# A greasy patch with a charged rim: fitting an antibody to tail protein X

## The chemical problem

How does an antibody hold a surface that is greasy in the middle and polar at the edges? Greasy side chains want close, water-free packing, while charged and polar ones want a partner. The target here is tail protein X, a bacterial protein (the sequence may be one domain of it). The binder is an antibody Fv, a heavy chain paired with a light chain.

Target: MIIIASDNDRLDYLVYKHLKSLDNFSLVLELNPHLITKTHLDAGDKVYLPDIAPNIKQESKSKTLW

Starting binder, heavy and light chains: VH: QVQLQESGPGLVKPSETLSLTCTVSGGSILGITDFWGWIRQPPGKGLEWIGSILYFGYTEYNPSLKSRVTISVDTSKNQFSLKMNSMTAADTAVYYCARLKYTVVEGGGPKAVSLFDYWGQGTLVTVSS VL: QSALTQPPSVSGAPGQRVAISCTGSSANIGLGSSVHWYQQLPRTAPKLLIYGNSYRASGVPDRFSGSQSGTSASLVITGLQPEDEADYFCQSRDRSLGAWVFGTGTKVTVL

Residues are numbered sequentially along each chain, not by an antibody scheme.

On the target, F25, L27, L29, P33 and I36 form the greasy part. R10, D12, S26 and E30 supply charge and polarity around it. The starting heavy chain covers most of this surface, and light R95 forms a salt bridge with target E30.

Structures and binding verdicts alike are computed predictions, not measurements, so whether any of these designs really binds is unknown. Each mutant is compared with the working design, the best one so far.

## Heavy loops H2 and H3, and the light chain near E30

Does the antibody bind the target better with heavy Y58H, Y102K and T103S?

Result: No, it is predicted to bind far worse, and the working design stays as it was. Before the change, heavy Y58 in CDR-H2 packs on target D23, N24 and F25 and hydrogen-bonds to S26. In CDR-H3, heavy Y102 packs on target L29 and I36, and T103 just grazes I36. The mutant has no reliably modelled placement, so its new contacts can't be read. One likely factor is the loss of two large aromatic side chains from a greasy surface, though the three mutations are not separated.

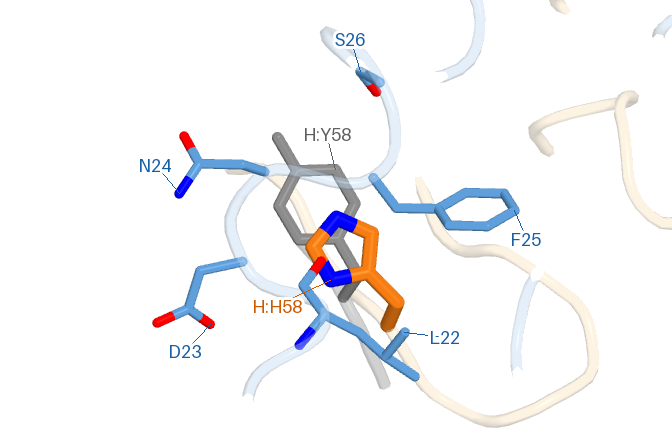
Close-up of heavy Y58H, with the old side chain gray, the new one orange, and target residues L22, D23, N24, F25 and S26 blue. Throughout, dashed lines are the polar contacts of just the one model drawn; the discussion ignores those that don't recur across predictions.

How would binding shift if the working design took on heavy T103Y and light R93F?

Result: It would probably weaken, so neither mutation is kept. Heavy T103 lightly touches target I36, and light R93, in CDR-L3, lightly touches target E30. Again the mutant's placement is too uncertain to show what replaces these contacts. Phenylalanine can't offer arginine's positive charge to acidic E30, which may contribute, but T103Y could equally be responsible.

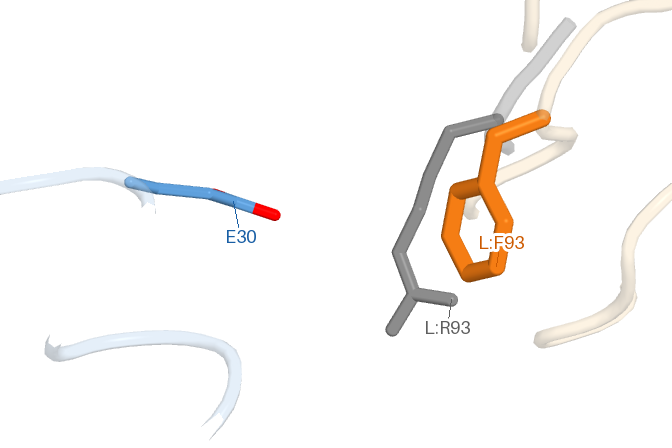
Close-up of light R93F near target E30.

## Heavy position 60 and the light-chain edge

Do heavy E60L and light G98L make the antibody–target association less stable?

Result: No, the association is predicted to become more stable, and both mutations enter the working design. Heavy E60, in CDR-H2, starts with a hydrogen bond to target S26; L60 merely brushes that serine. Light G98, in CDR-L3, has no steady contact, whereas L98 packs on target L27. Heavy Y58 also reaches L22, and heavy Y102 now packs on and hydrogen-bonds to E30. The greasy pairing of L98 with L27 is a plausible source of the gain, but the two mutations are untested apart.

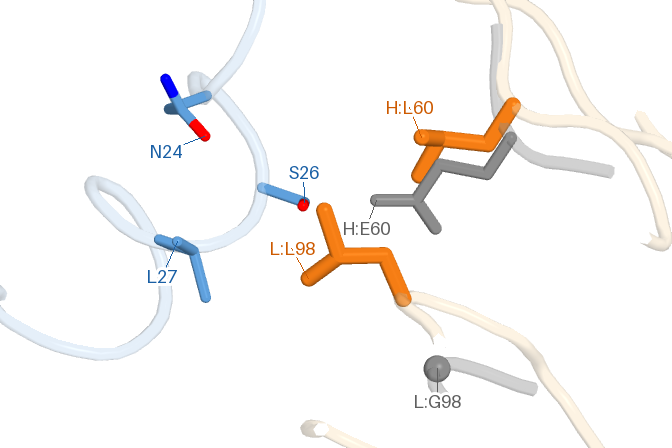
Close-up of heavy E60L and light G98L, with target residues N24, S26 and L27.

Rank heavy L60E, K101R and L115P against the working design: which binds the target more strongly?

Result: The mutant is predicted to be stronger, and it becomes the working design, with glutamate back at heavy 60 and light L98 retained. Heavy E60 recovers its hydrogen bond to target S26, and light R95 gains a salt bridge with E30. Heavy 101 and 115, both in CDR-H3, have no steady contact before or after. There are losses too: heavy Y58 gives up L22 and a hydrogen bond to the backbone of D23, and heavy A112 leaves P33. A polar side chain probably suits S26 better than leucine does, but the credit belongs to the trio.

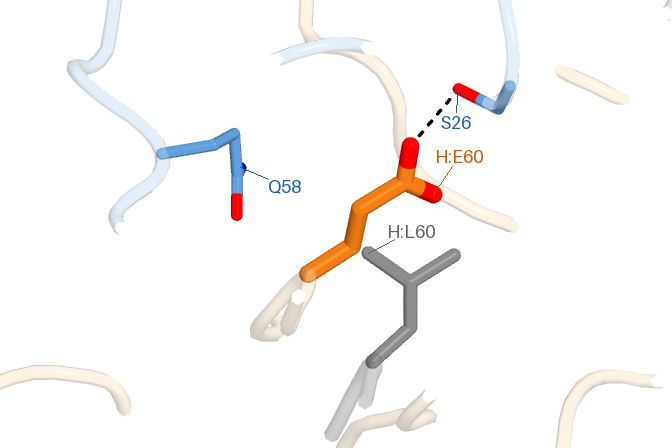
Close-up of heavy L60E, with target residues S26 and Q58.

What is the binding consequence of heavy Y58F, E60G and P110I?

Result: Sharply reduced binding, by prediction; the working design is unchanged. The whole antibody shifts on the target. Heavy Y58 had packed on D23, N24 and F25, but F58 packs on L22 instead. Heavy G60 loses the hydrogen bond to S26 and only grazes W66. Heavy I110 still packs on P33, as P110 did, and adds H34. Meanwhile heavy I32 and F56 both let go of F25. Glycine has no side chain with which to replace glutamate's bond, a likely part of the problem, though the combination hides each mutation's share.

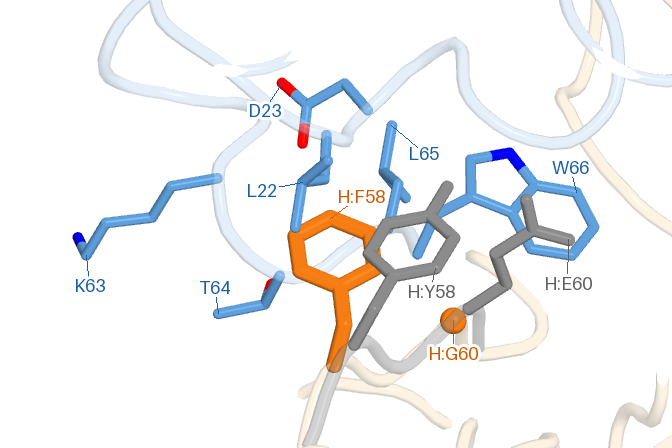
Close-up of heavy Y58F and E60G, the old binder laid onto the new pose, with target residues L22, D23, K63, T64, L65 and W66.

## Light loops L1 and L3

Does the antibody bind the target better with light S33L, S34G and W100T?

Result: Yes, better, by prediction, and all three mutations are carried forward. Positions 33 and 34 lie in CDR-L1 and position 100 in CDR-L3. None has a steady target contact beforehand; afterwards only L33 comes near, grazing target E30. Elsewhere, heavy A112 packs on P33 and I36, and light R95 packs on L27. These contacts fit a snugger interface, but they don't reveal which mutation matters.

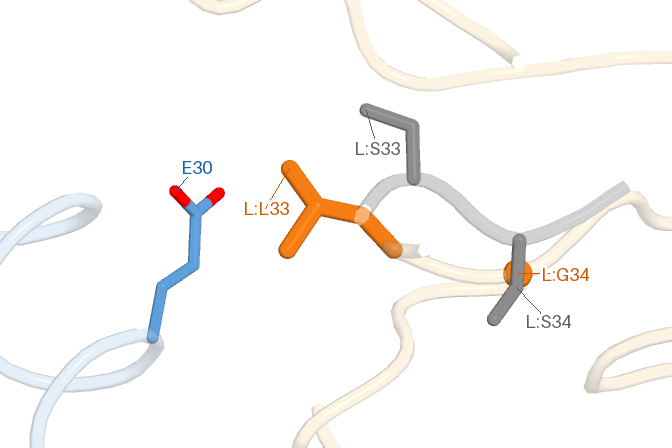
Close-up of light S33L and S34G, with target residue E30.

## Heavy loop H3 over P33

How would binding shift if the working design took on heavy T103E and P110L?

Result: It would probably not shift, so the working design stands. Heavy P110 packs on target P33; L110 does the same and also reaches H34. Heavy E103 loses the faint touch that T103 had on I36. Heavy Y55 drops L65, and heavy V104 drops P33. Leucine, greasy like proline, probably keeps P33 covered well enough to offset the small losses.

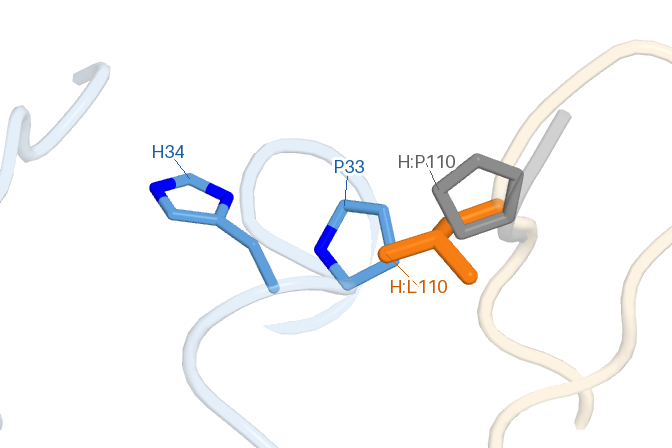
Close-up of heavy P110L, with target residues P33 and H34.

## The F25 contact and the loops around it

Do heavy L54A and E106R, with light L31G, make the association less stable?

Result: No, predicted stability is about the same, and nothing is carried forward. Heavy L54, in CDR-H2, packs on target F25; the shorter A54 does not. Heavy 106 and light 31 have no steady contact in either version, while light L98 loses N24. Other heavy side chains still cover F25, which may be why the loss is tolerated.

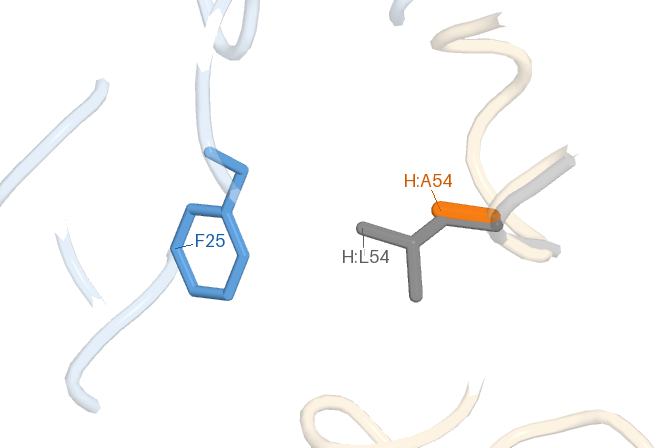
Close-up of heavy L54A, with target residue F25.

Rank heavy L30S, L54A and E106R against the working design: which binds more strongly?

Result: Neither; they are predicted to be equivalent, and the working design remains. Heavy 30, in CDR-H1, and heavy 106 make no steady contact before or after. A54 again gives up F25, and this time heavy I32 does as well. Heavy Y55 loses L65, and light L98 loses N24. Heavy F56 and Y58 remain on F25, probably enough to hold it.

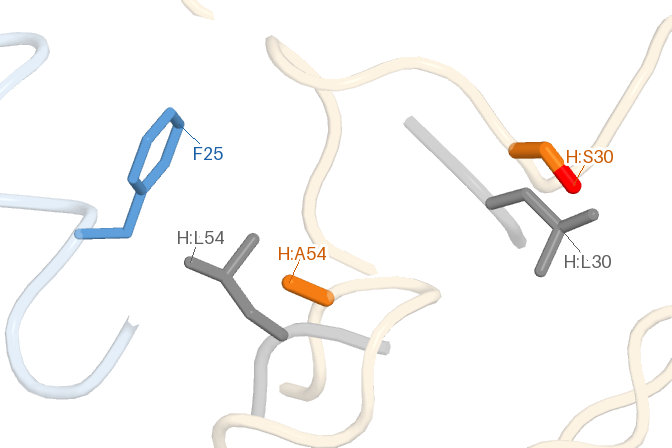
Close-up of heavy L54A and L30S, with target residue F25.

What is the binding consequence of heavy E106R and G107D?

Result: Unaltered binding, by prediction, and no change to the working design. Both positions sit in a part of CDR-H3 without steady target contact, before or after. The one loss is heavy V104's packing on P33. Side chains this far from the target probably have little influence, even when their charge changes.

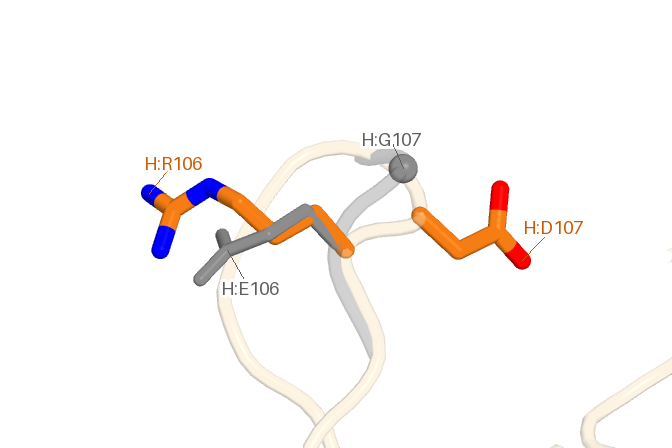
Close-up of heavy E106R and G107D, where no target residue is close enough to be drawn.

Does the antibody bind the target better with heavy L54A and E106R?

Result: No, about the same, by prediction; neither mutation is adopted. This mutant pairs the two without light L31G or heavy L30S. The contact with F25 disappears once more, light L98 loses N24, and R106 touches nothing steadily. Leucine's packing at 54 therefore seems helpful at most, not essential.

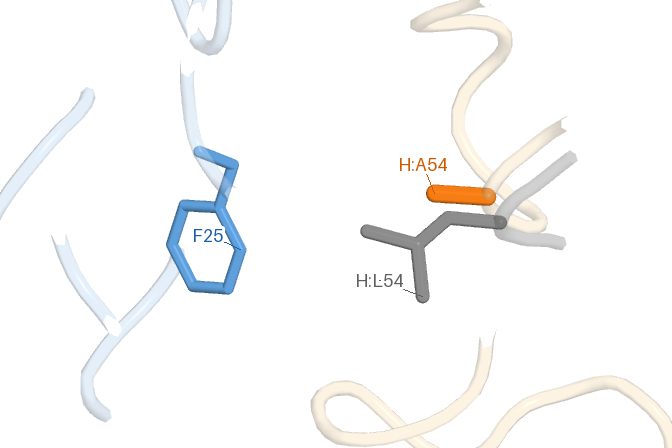
Close-up of heavy L54A, with target residue F25.

## Around P33 and S26

How would binding shift if the working design took on heavy K111Y and A112W?

Result: It would likely weaken greatly, and the working design is kept. Heavy A112 packs on target P33 and I36. W112 packs on E30 and P33 and hydrogen-bonds to the backbone of E30, but loses I36. Heavy Y111 gives up K111's light touch on P33. Heavy Y55 also loses L65, and light L98 loses N24. Tryptophan is far bulkier than alanine and may crowd its neighbors, so new contacts need not mean a better fit.

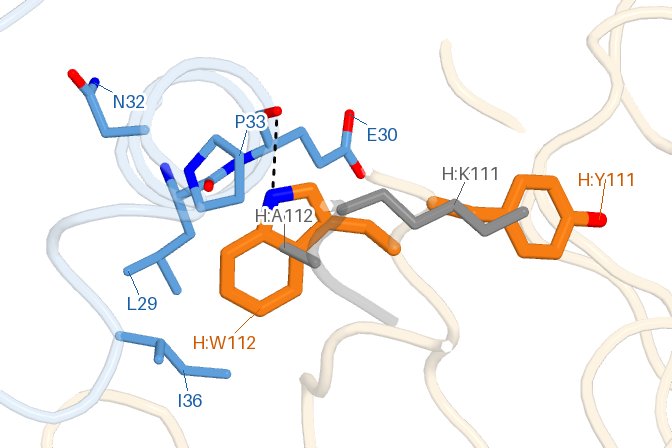
Close-up of heavy A112W and K111Y, with target residues L29, E30, N32, P33 and I36.

Do heavy L54S and E60S make the association less stable?

Result: Yes, it is predicted to become far less stable, and the working design stands. The antibody shifts on the target. S54 loses F25, and S60 loses the hydrogen bond to S26. Heavy Y58 gains L22 and a hydrogen bond to the backbone of D23, but drops N24. Since alanine at 54 is tolerated, the loss at 60 is the likelier culprit; serine is shorter than glutamate and may not reach. The pair doesn't prove it.

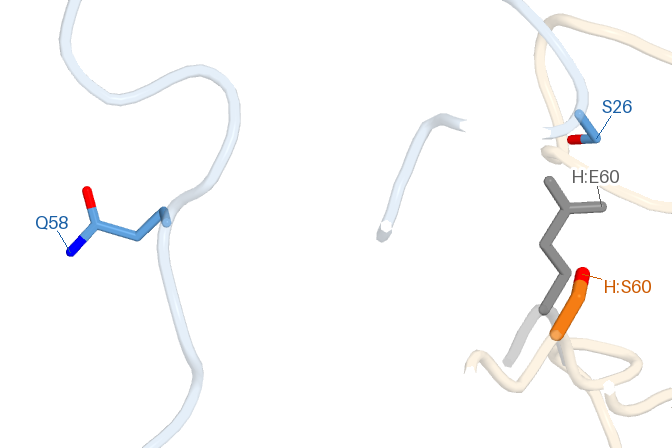
Close-up of heavy E60S, with target residues S26 and Q58.

## Heavy loops H1 and H3 once more

Rank heavy L30S, V105T and E106R against the working design: which binds more strongly?

Result: Neither; the two are predicted to be equivalent, and the working design is unchanged. All three positions lack steady target contact before and after. Only light L98's packing on N24 is lost. Changes in polarity here probably matter little because the target is not close by.

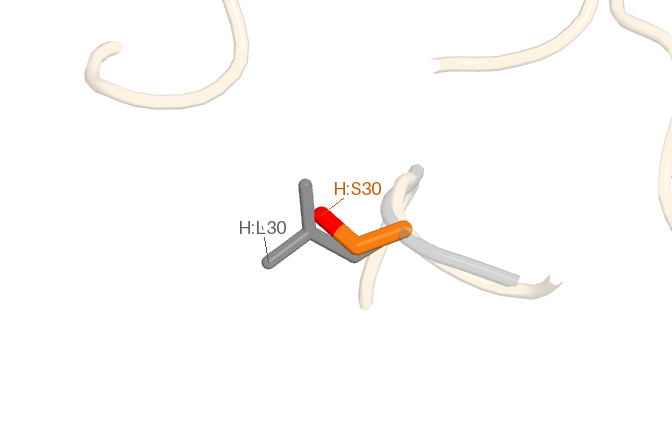
Close-up of heavy L30S, where no target residue is close enough to be drawn.

What is the binding consequence of heavy L30S, V105T and G107D?

Result: Unaltered binding, by prediction, so these mutations are also left out. None of the three positions has a steady contact in either version, and the contacts elsewhere hold. That agrees with their distance from the target.

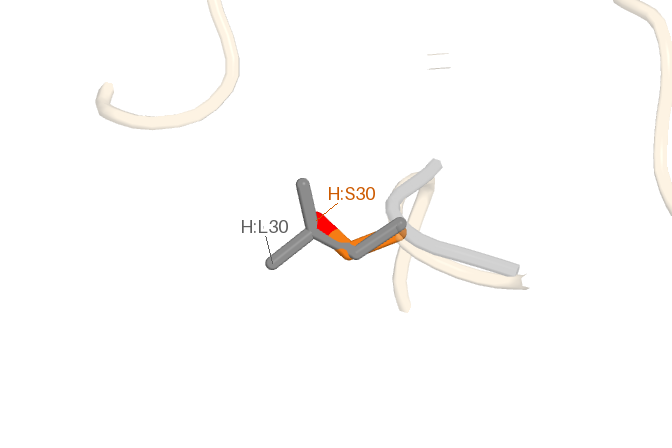
Close-up of heavy L30S, where no target residue is close enough to be drawn.

## The complete interface

The best design overall is the working design that took on light S33L, S34G and W100T. It also carries light G98L and heavy K101R and L115P, and it is predicted to bind far better than the start.

Final binder, heavy and light chains: VH: QVQLQESGPGLVKPSETLSLTCTVSGGSILGITDFWGWIRQPPGKGLEWIGSILYFGYTEYNPSLKSRVTISVDTSKNQFSLKMNSMTAADTAVYYCARLRYTVVEGGGPKAVSPFDYWGQGTLVTVSS VL: QSALTQPPSVSGAPGQRVAISCTGSSANIGLGLGVHWYQQLPRTAPKLLIYGNSYRASGVPDRFSGSQSGTSASLVITGLQPEDEADYFCQSRDRSLLATVFGTGTKVTVL

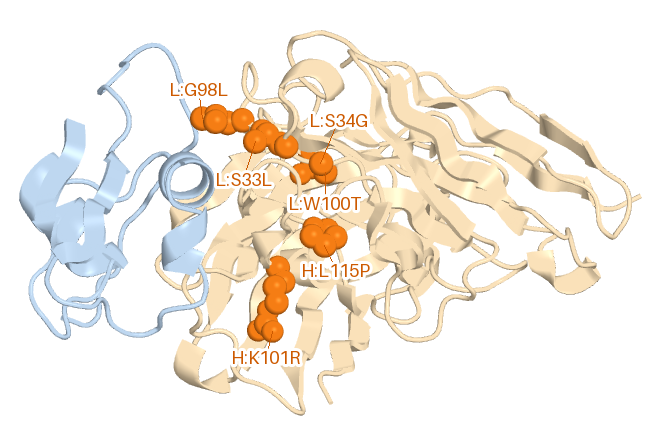
The whole final complex, with the target pale blue, the binder pale orange, and the side chains that differ from the start shown as orange spheres.

## What this target wants from a binder

The predictions favor an aromatic heavy-chain surface over the greasy patch. Keep tyrosine at heavy 58, against D23, N24 and F25, and at heavy 102, against L29 and E30. Mutants that change them fare badly, though never with one mutation alone. Around F25, heavy I32 and F56 add greasy cover, while leucine at 54 can shrink to alanine.

At heavy 60, glutamate is the best-supported choice, bonding to S26. Glycine and serine appear in mutants predicted to be much weaker. Leucine appears in one improved mutant, but returning to glutamate accompanies a further gain.

Near P33 and I36, the predictions favor modest greasy side chains: V104, P110 and A112 on the heavy chain. Leucine at 110 seems acceptable; avoid tryptophan at 112, with the caution that it was tried only alongside K111Y.

On the light chain, keep positive charge facing E30 through R93 and R95, and a greasy residue at 98 to meet L27. Heavy 30, 105, 106 and 107 appear free to vary, so they are poor places to look for gains in predicted binding.